# Design review: a minibinder for a lettuce GST N-terminal domain-containing protein

## The starting design

The starting design was a 67-residue minibinder with two helices joined by a loop, and it had no reliable placement on its target, a GST N-terminal domain-containing protein from Lactuca. All structures here were generated by modelling, and the binding effects were predicted from them rather than measured.

Target sequence: MVLKVYADRLSQPSRSVLLFCKIIGIDFEEIQVEVLKNQRFSPEYKAINPMSQVPAIVHGHFKLFESHAILIYLSCSFPGVANHWYPSDVSKRAKIHSVLDWHHSNLHRGSVGLILNTIMAPKGFPSSPQAAKEAEKILMKSLYKLETFWLKDGSFLVGSSHHRLQISV

Starting binder: DDDDDDELLLIVVILVFEVEMKVKMVALAKRYSGDGNEDAVDEFVKQFDDDFKEVVDEVVREYRRRR

This is the structural model for those sequences.
């Protein structure tokens, strides 16, 4: 059974799932759900994800949404996926979930909030100057914590330390 | 040391996209202040599609090199 990934590459959570599948070599079918054409709200897509958001997956009869839950499912459900993606050690799992929860509540909330209330306003997304200012505050605080805490001792980015992306704010 | 890097690769998948987007988000936020320009949205969409292709190729190559 071929994994189906319903995604829009404009969506950051969609890109995370697509990237993960490509890194680990999962065979999948990418099905585009165009956010800017409101395809998330179609009856066909609501039958897969009633929350009308991307990404979502269909794996046989199994349907799942929420990008972080999808990443965990994929880490555990395909043969040949290395254990380091989601190890059984409780402390390592707790740290993975801590970063994933922090990302949802902080970095993603700030970045999507700013984009929707500024760049996407001409495409009909609801916007307000107050929401844009709050999202920017959350985003800048999150980028600071990413640089000073989550990545502080890390050559954790793709590649070796020779290819480390420089983070400045 | 190397085992610690392997144990946190799921975190790296998520954070790579956020790091690659950091400079662009800050620059767009500063440039876009108060201006609802539809051309800026189209450029944003195109830039992310191009960046996605480049980041995917880079990440896949590096992961396979480490293995």
């Amino acid at each position: 059974m071929v994994l189906k990934v319903y995604a829009d590459r404009l969506s950051q959570p969609s890109r995370s799932v697509l990237l993960f599948c490509k890194i680990i070599g999962i065979d999948f079918e990418e099905i585009q759900v165009e956010v800017l054409k409101n395809q998330r709200f179609s009856p066909e897509y609501k039958a897969i994800n009633p929350m009308s958001q991307v990404p979502a997956i269909v794996h046989g009869h199994f349907k799942l949404f929420e990008s972080h839950a999808i990443l965990i499912y994929l880490s555990c459900s395909f043969p040949g996926v290395a254990n380091h993606w989601y190890p059984s050690d409780v402390s390592k799992r707790a740290k993975i979930h801590s970063v994933l929860d922090w990302h949802h509540s902080n970095l993603h909330r700030g970045s999507v909030g700013l984009i929707l209330n500024t760049i996407m306003a001409p495409k009909g997304f609801p916007s307000s100057p107050q929401a844009a200012k709050e999202a920017e505050k959350i985003l800048m605080k999150s980028l600071y914590k990413l640089e000073t805490f989550w990545l502080k001792d890390g050559s954790f980015l793709v590649g070796s330390s020779h290819h480390r992306l420089q983070i400045s704010v | 040391d190397d085992d610690d890097d392997d144990e946190l690769l799921l975190i790296v998948v998520i954070l790579v996209f956020e790091v690659e987007m950091k400079v662009k988000m800050v620059a767009l936020a500063k440039r876009y202040s108060g201006d609802g320009n539809e051309d800026a949205v189209d450029e944003f969409v195109k830039q992310f599609d191009d960046d996605f292709k480049e980041v995917v190729d880079e990440v896949v190559r590096e992961y396979r090199r480490r293995r």

Each trial was built on, and compared with, the current lead, meaning the best design up to that point. Mutations always refer to the binder.

## The two helices and the connecting loop

Trial 1 made V12L in helix 1, with E38D and V59L in helix 2. With the starting design unplaced, none of the old residues had known partners. The predicted call was no real change in binding. These conservative swaps left the placement unresolved, and the starting design remained the current lead.

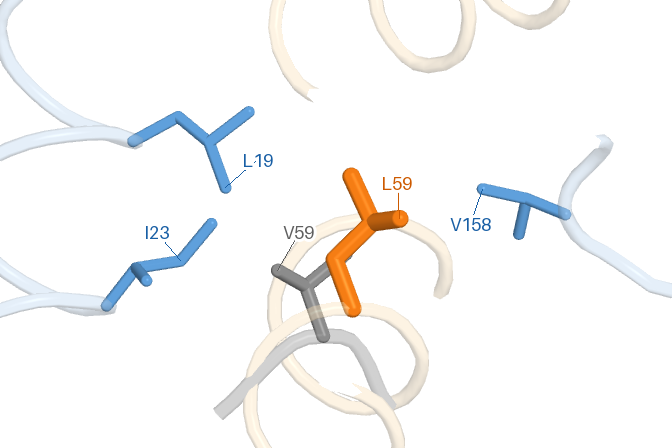
V59L near target L19, I23 and V158, with the old side chain gray, the new one orange and target residues blue. Only one of the repeated predictions is pictured each time, with dashes for its possible hydrogen bonds; some don't hold up in repeat predictions, and the text doesn't count them.

Trial 2 combined V13H in helix 1, N37F in the loop and F44L in helix 2. Applied to this binder, the set was predicted to be detrimental. No dependable interface emerged to explain why, although histidine may have suited the greasy stretch of helix 1 poorly.

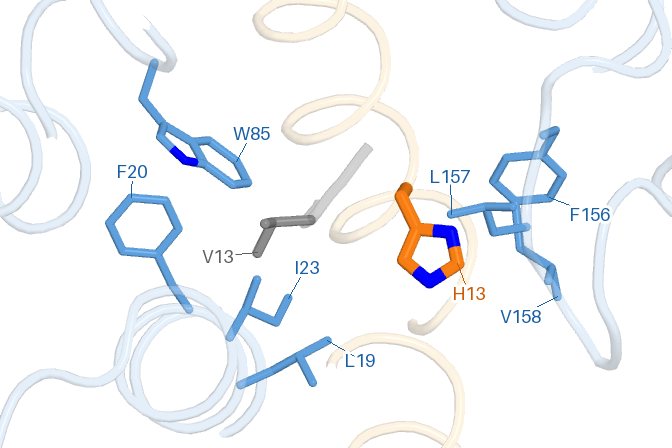
V13H with target L19, F20, I23, W85 and F156.

Trial 3 introduced V16T in helix 1, and V41F and F52I in helix 2. This variant was expected to bind worse. Its position stayed uncertain, so neither the added hydroxyl nor the redistribution of aromatic bulk could be singled out.

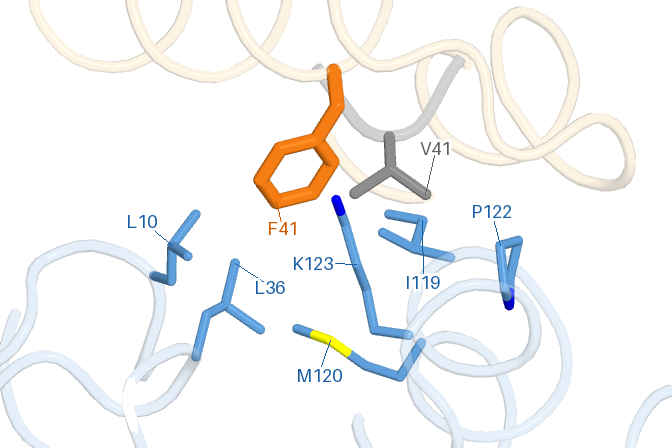
V41F with target L10, L36, I119 and M120.

Trial 4 altered helix 1 with D6Y, V13A and A29K. The computed effect on binding was neutral. Removing an acid, trimming a valine and adding a lysine produced no settled complex.

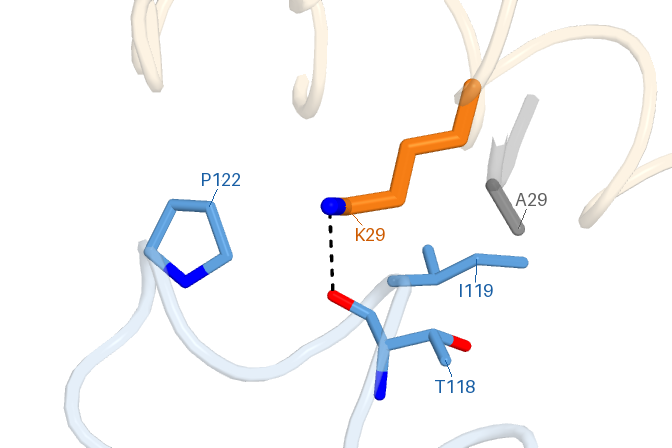
A29K with target T118, I119 and P122, the old binder laid onto the new pose.

Trial 5 altered helix 2 with E38I, F52N and K53F. With these introduced, binding was predicted to weaken, again without usable contacts. As in trial 3, the ring at position 52 had gone, which hinted that it mattered.

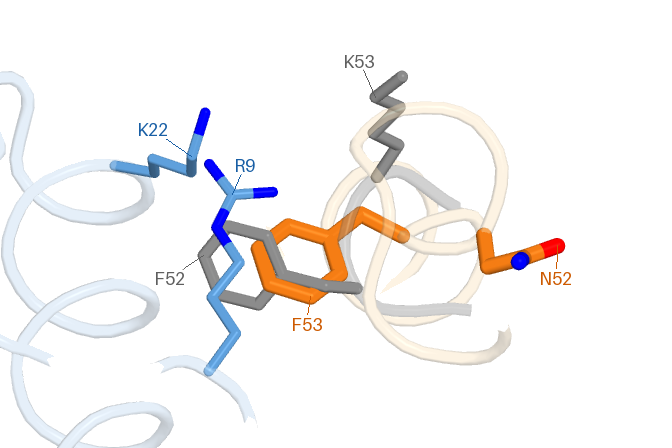
F52N and K53F with target R9 and K22, the old binder laid onto the new pose.

## Helix 1 and its partner helix

Trial 6 replaced acids through E7L and E18L in helix 1 and D49K in helix 2. The substitutions were neutral with respect to predicted affinity. Shedding negative charge was not enough to give the binder a definite site.

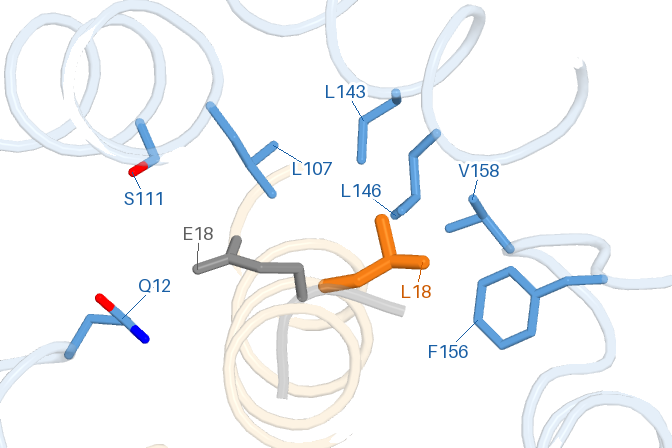
E18L with target Q12, L107, S111 and L143.

Trial 7 examined D6T and V19W in helix 1, with Y63L in helix 2. The prediction was reduced binding. The large indole might have been hard to accommodate, but there was no trustworthy placement to test that idea against.

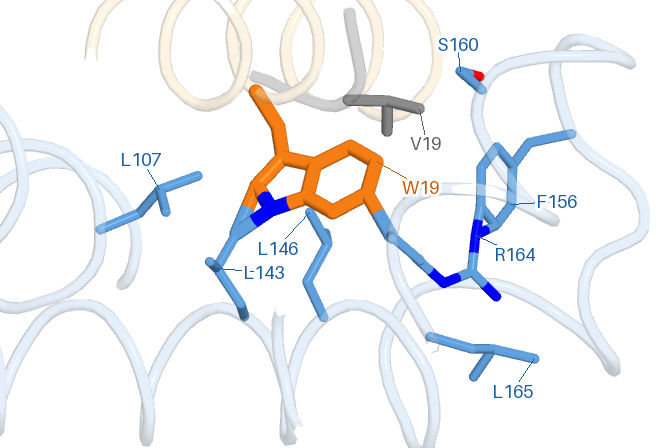
V19W with target L107, L143, L146 and L165.

Trial 8 placed M25Y, A29Q and Y32H toward the end of helix 1. The set was predicted to be neutral for binding, and these polar side chains found no identifiable partners.

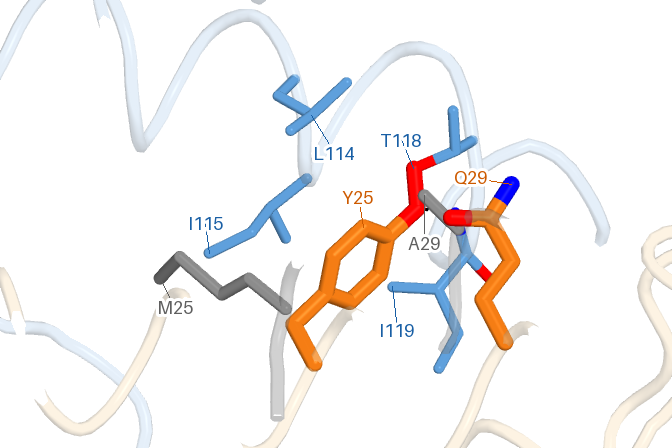
M25Y and A29Q with target L114, I115, T118 and I119, the old binder laid onto the new pose.

Trial 9 changed both sides of the loop, with L28T and A29I in helix 1 and E38N in helix 2. The variant was expected to bind about the same, and it too remained unplaced.

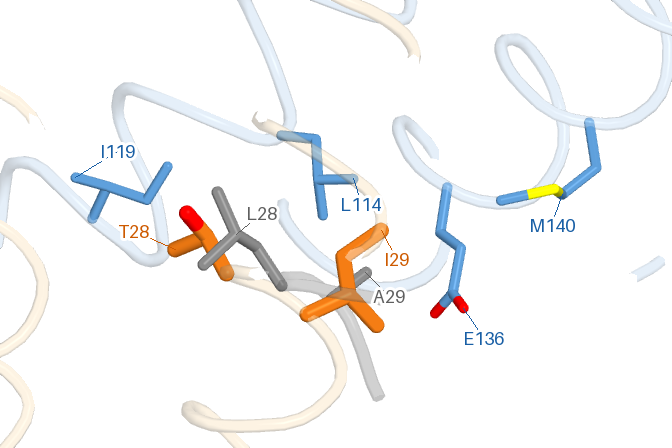
A29I and L28T with target L114, I119, E136 and M140.

Trial 10 brought together L8V and I11K in helix 1 and F52D in helix 2. The modelled effect on binding was negative. No contacts could be assigned, though swapping hydrophobic side chains for charges plausibly cost packing surface. The starting design was still the current lead.

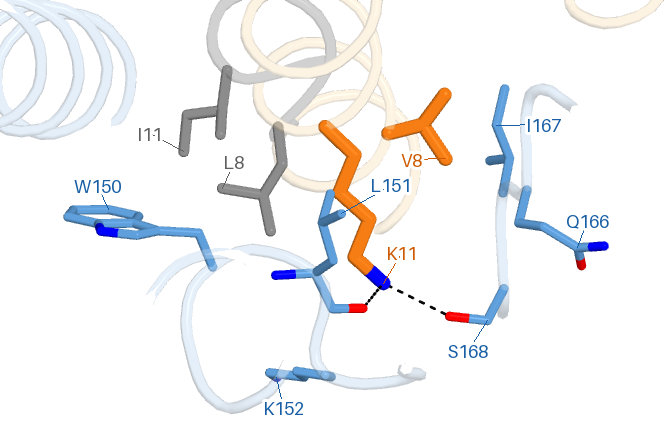
I11K and L8V with target W150, L151 and I167, the old binder laid onto the new pose.

## The middle of helix 1 and the flanking contacts

Trial 11 made F17A, V19R and K22V in the middle of helix 1, where the old residues had no established contacts. With these in place, binding was predicted to improve greatly, and the variant became the current lead.

The binder now had a defined site. Its R19 formed a salt bridge with target E147, hydrogen-bonded to the backbone of target H163 and lay against target L146, S161 and L165. Binder V22 rested on target L139 and L143, while A17 only grazed target L19. Arginine probably suited this spot because its hydrocarbon stem could cover leucines while its tip reached the acid, something neither valine nor tryptophan offered. The separate contribution of each mutation was not tested.

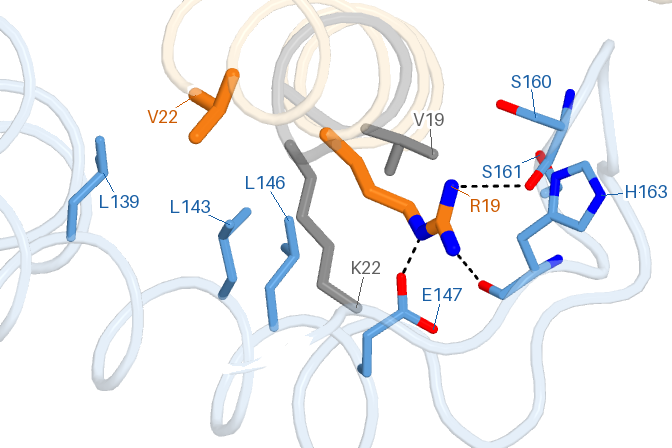
V19R and K22V with target L139, L143, L146, E147 and H163.

Trial 12 made I14V, K30R and V59F. Binder I14 had packed against target L71, K30 had paired with target E136, and V59 had sat on target L19, F156 and V158. The substitutions reduced predicted affinity.

R30 kept the salt bridge, but V14 merely brushed target S16 and F59 scarcely reached target L19. Binder E62 and Y63 also lost target F156, and Y63 lost its hydrogen bond to target H84. The phenyl ring may have been too bulky for the end of helix 2 to lie flat, although the shorter side chain at 14 could also have contributed.

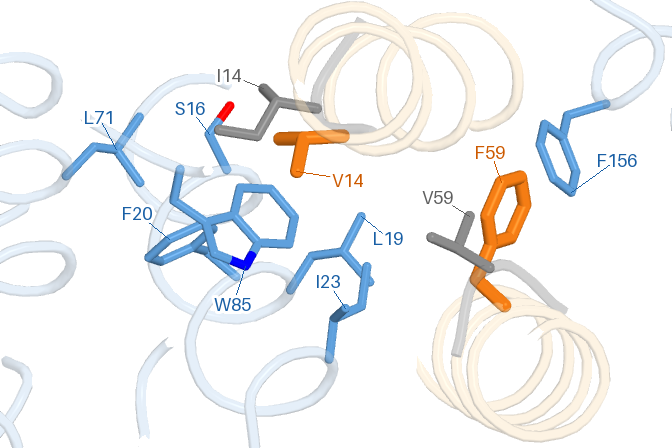
I14V and V59F with target S16, L19, L71 and F156.

Trial 13 tried V13A, R19K and F52W. Binder V13 had touched target I23, W85 and F156, R19 had held target E147 and its surroundings, and F52 had lain against target R9, R15 and L18. The predicted call was enhanced binding, making this the current lead.

K19 kept the salt bridge and packed against target L143 and L146, without arginine's backbone hydrogen bond. W52 retained the old partners and added target K22, consistent with a broad ring lying across long basic side chains. A13 made only light contact.

The binder also shifted. Its D4 paired with target K92, E7 made a backbone hydrogen bond with target W85, and L8 reached target I96, while binder I14, V16 and M21 each lost packing. The gain may have come from this reseating as much as from any one side chain.

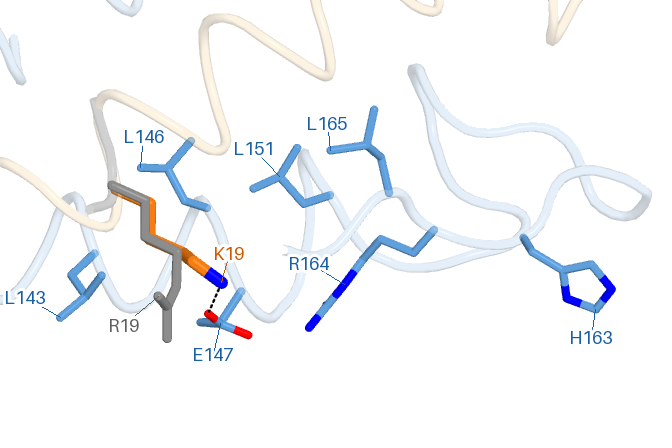
R19K with target L143, L146, E147 and H163.

## Position 18 and the contacts along both helices

Trial 14 made E18H, D42E and V59A. Binder E18 had touched target Q12 and formed a salt bridge with target R15, D42 had no steady partner, and V59 had packed against target L19 and I167. Applied to the current lead, the set was predicted to be strongly detrimental.

H18 gave up the salt bridge but hydrogen-bonded to target H103 and S111 and packed against target Q12, L107 and H108. E42 stayed free, and A59 touched target I23 instead of valine's partners. As the binder moved, its V12 and L15 gained packing, but E7, L9 and L10 lost contacts. Alanine may have been too small to support helix 2, though the combined changes left the cause open.

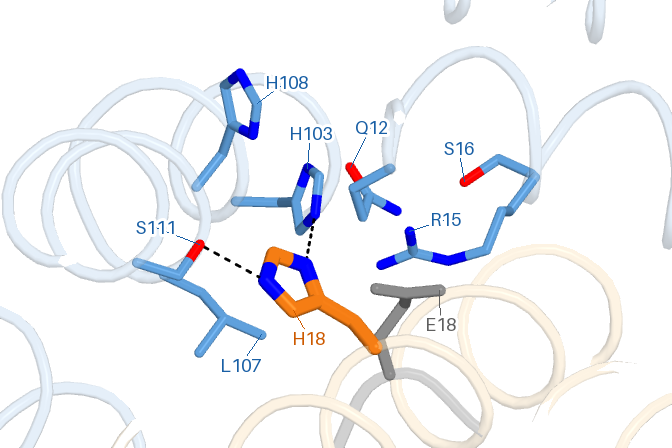
E18H with target Q12, R15, H103, H108 and S111.

Trial 15 combined E18S, E20D and V55P. Besides the E18 pairing with target R15, binder E20 had packed against target I167 and V169, and V55 against target V169. The variant was expected to bind far worse, and it no longer had a reliable placement. Proline probably disturbed helix 2, and the shorter side chains at 18 and 20 may have fallen short of their partners.

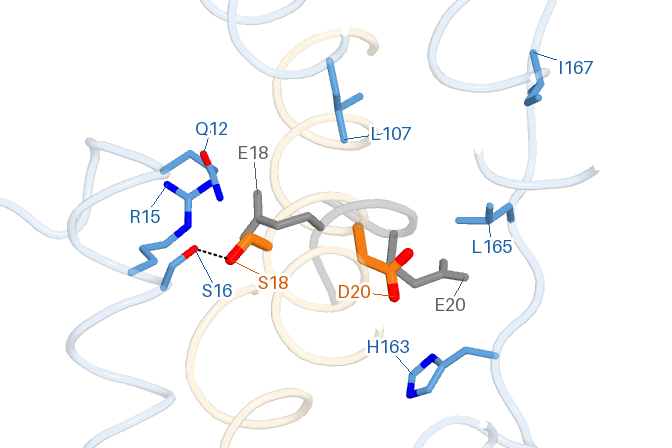
E18S and E20D with target Q12, R15, L165 and I167.

Trial 16 introduced F44Y, F48W and R66Y in helix 2. Binder F44 had touched target L10, I115 and I119, and F48 target L10 and R15. Binder R66 had hydrogen-bonded to the backbone of target H163 and R164. The computed effect on binding was strongly negative.

Y44 exchanged target L10 for M120, W48 added packing and a backbone hydrogen bond at target R9, and Y66 lay on target L165 without arginine's hydrogen bonds. Binder V12 and A29 gained contacts, while E7, L8 and M25 lost some. The larger rings may have displaced helix 1, and the lost backbone bonds probably added to the cost.

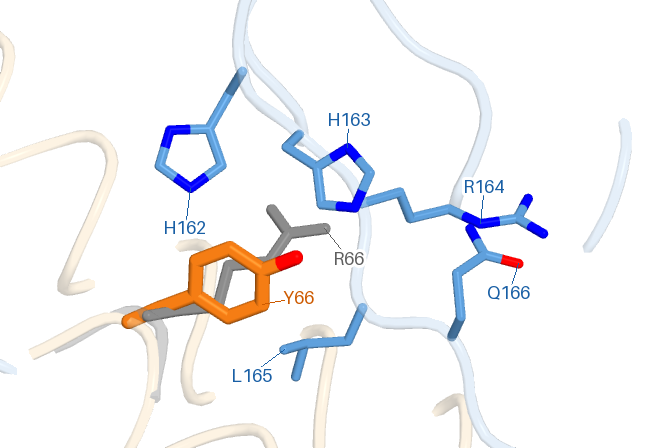
R66Y with target H163, R164 and L165.

Trial 17 made E18R, K24V and W52S. Binder E18 had paired with target R15, K24 had touched target V169, and W52 had covered target R9, R15, L18 and K22. With these changes, binding was predicted to weaken sharply, and the defined interface disappeared. Arginine at 18 would likely have repelled target R15, while serine at 52 removed a broad packing surface.

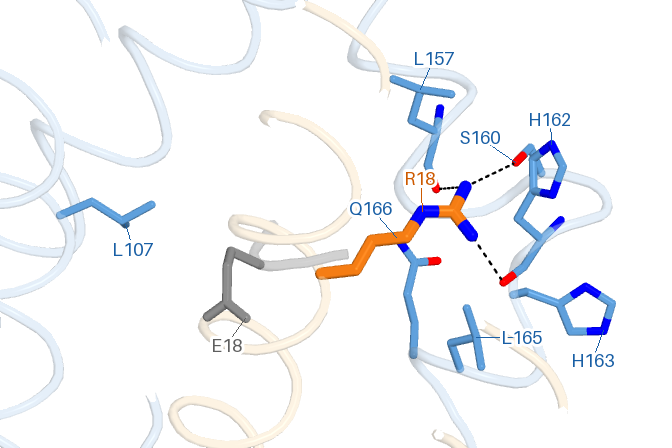
E18R with target L107, H162, H163 and L165.

Trial 18 tested D5S, K24F and V59F. Binder D5, just before helix 1, had hydrogen-bonded to target S161 and the backbone of target H162. Binder K24 had touched target V169, and V59 target L19 and I167. The substitutions greatly reduced predicted affinity and left no dependable placement. Phenylalanine at 59 had now twice accompanied a loss, suggesting limited room, though the other mutations could not be cleared.

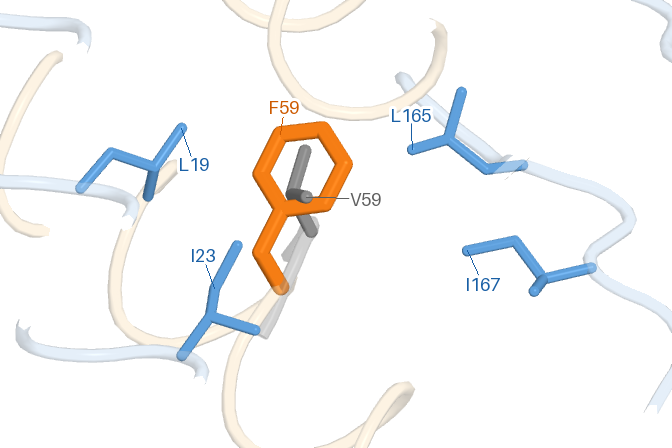
V59F with target L19, I23, L165 and I167.

Trial 19 combined V12L, E18H and E43K. Binder V12 had only skimmed target L151, V158 and L165, E18 had contacted target Q12 and R15, and E43 had no steady partner. The predicted call was improved binding, and this variant became the current lead.

L12 reached target W150, and K43 made no lasting contact. H18 again hydrogen-bonded to target H103 and S111 and packed against target Q12, L107 and H108. The binder shifted, bringing its L9 onto target F156. Its E7 traded polar bonds with target W85 and K92 for packing on target P87 and I96.

Histidine's compact, polar ring appeared to suit this pocket, and its similar contacts in trial 14 suggested that the loss there owed more to the accompanying mutations. V12L had been part of a neutral set in trial 1, so any benefit probably depended on the binder already being seated.

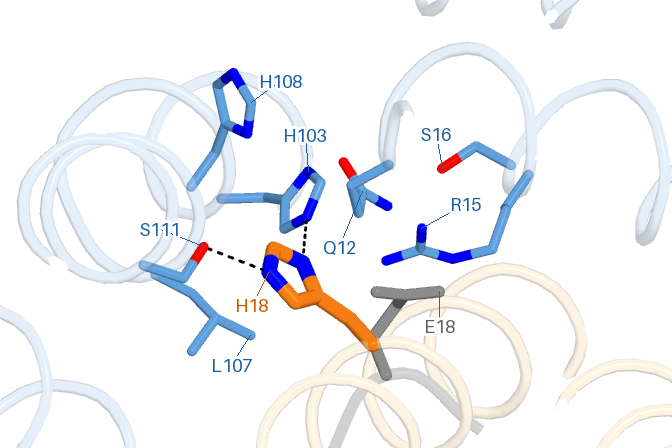
E18H with target Q12, H103, L107, H108 and S111.

## What the target wants from a binder

The best design was the one from trial 19, carrying V12L, V13A, F17A, E18H, V19K, K22V, E43K and F52W. It had a confidently modelled interface and was predicted to bind far better than the starting design.

Final binder: DDDDDDELLLILAILVAHKEMVVKMVALAKRYSGDGNEDAVDKFVKQFDDDWKEVVDEVVREYRRRR

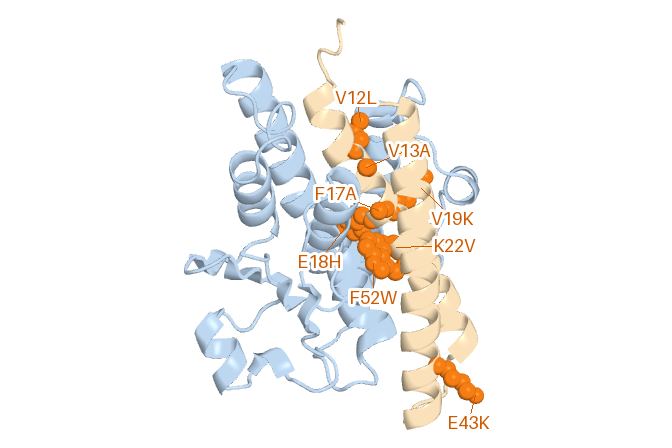
The whole final complex, with the target pale blue, the binder pale orange and the side chains that differ from the start as orange spheres.

The predictions favored a largely hydrophobic helix 1. Binder L8 and I11 met target I96, binder L10 met target F20, I23, I24 and W85, and binder L12 and L15 met target W150 and W102, respectively. Binder L9, A13 and V16 gathered around target F156. Small alanines at 13 and 17 and valine at 22 came with improved designs, though none was tested alone.

Within that greasy surface, the models favored a few matched polar groups: histidine at binder 18 for target H103 and S111, a long basic side chain at 19 for target E147, and glutamate at 20 for target S161.

On helix 2, they favored a large aromatic at binder 52 against target R9, R15 and L19, phenylalanines at 44 and 48, and valine at 59 against target L19, F156 and V158. Binder D49 paired with target R9, and R66 bonded to the backbone of target G154 and S155. Binder K53 remained close to target R9, an unresolved meeting of like charges.

The predictions argued against losing the ring at 52, phenylalanine or alanine at 59, serine or arginine at 18, proline within helix 2, and enlarging the rings at 44 and 48 while replacing R66. Each of these cautions came from combined mutations, so they apply most firmly to the combinations tried.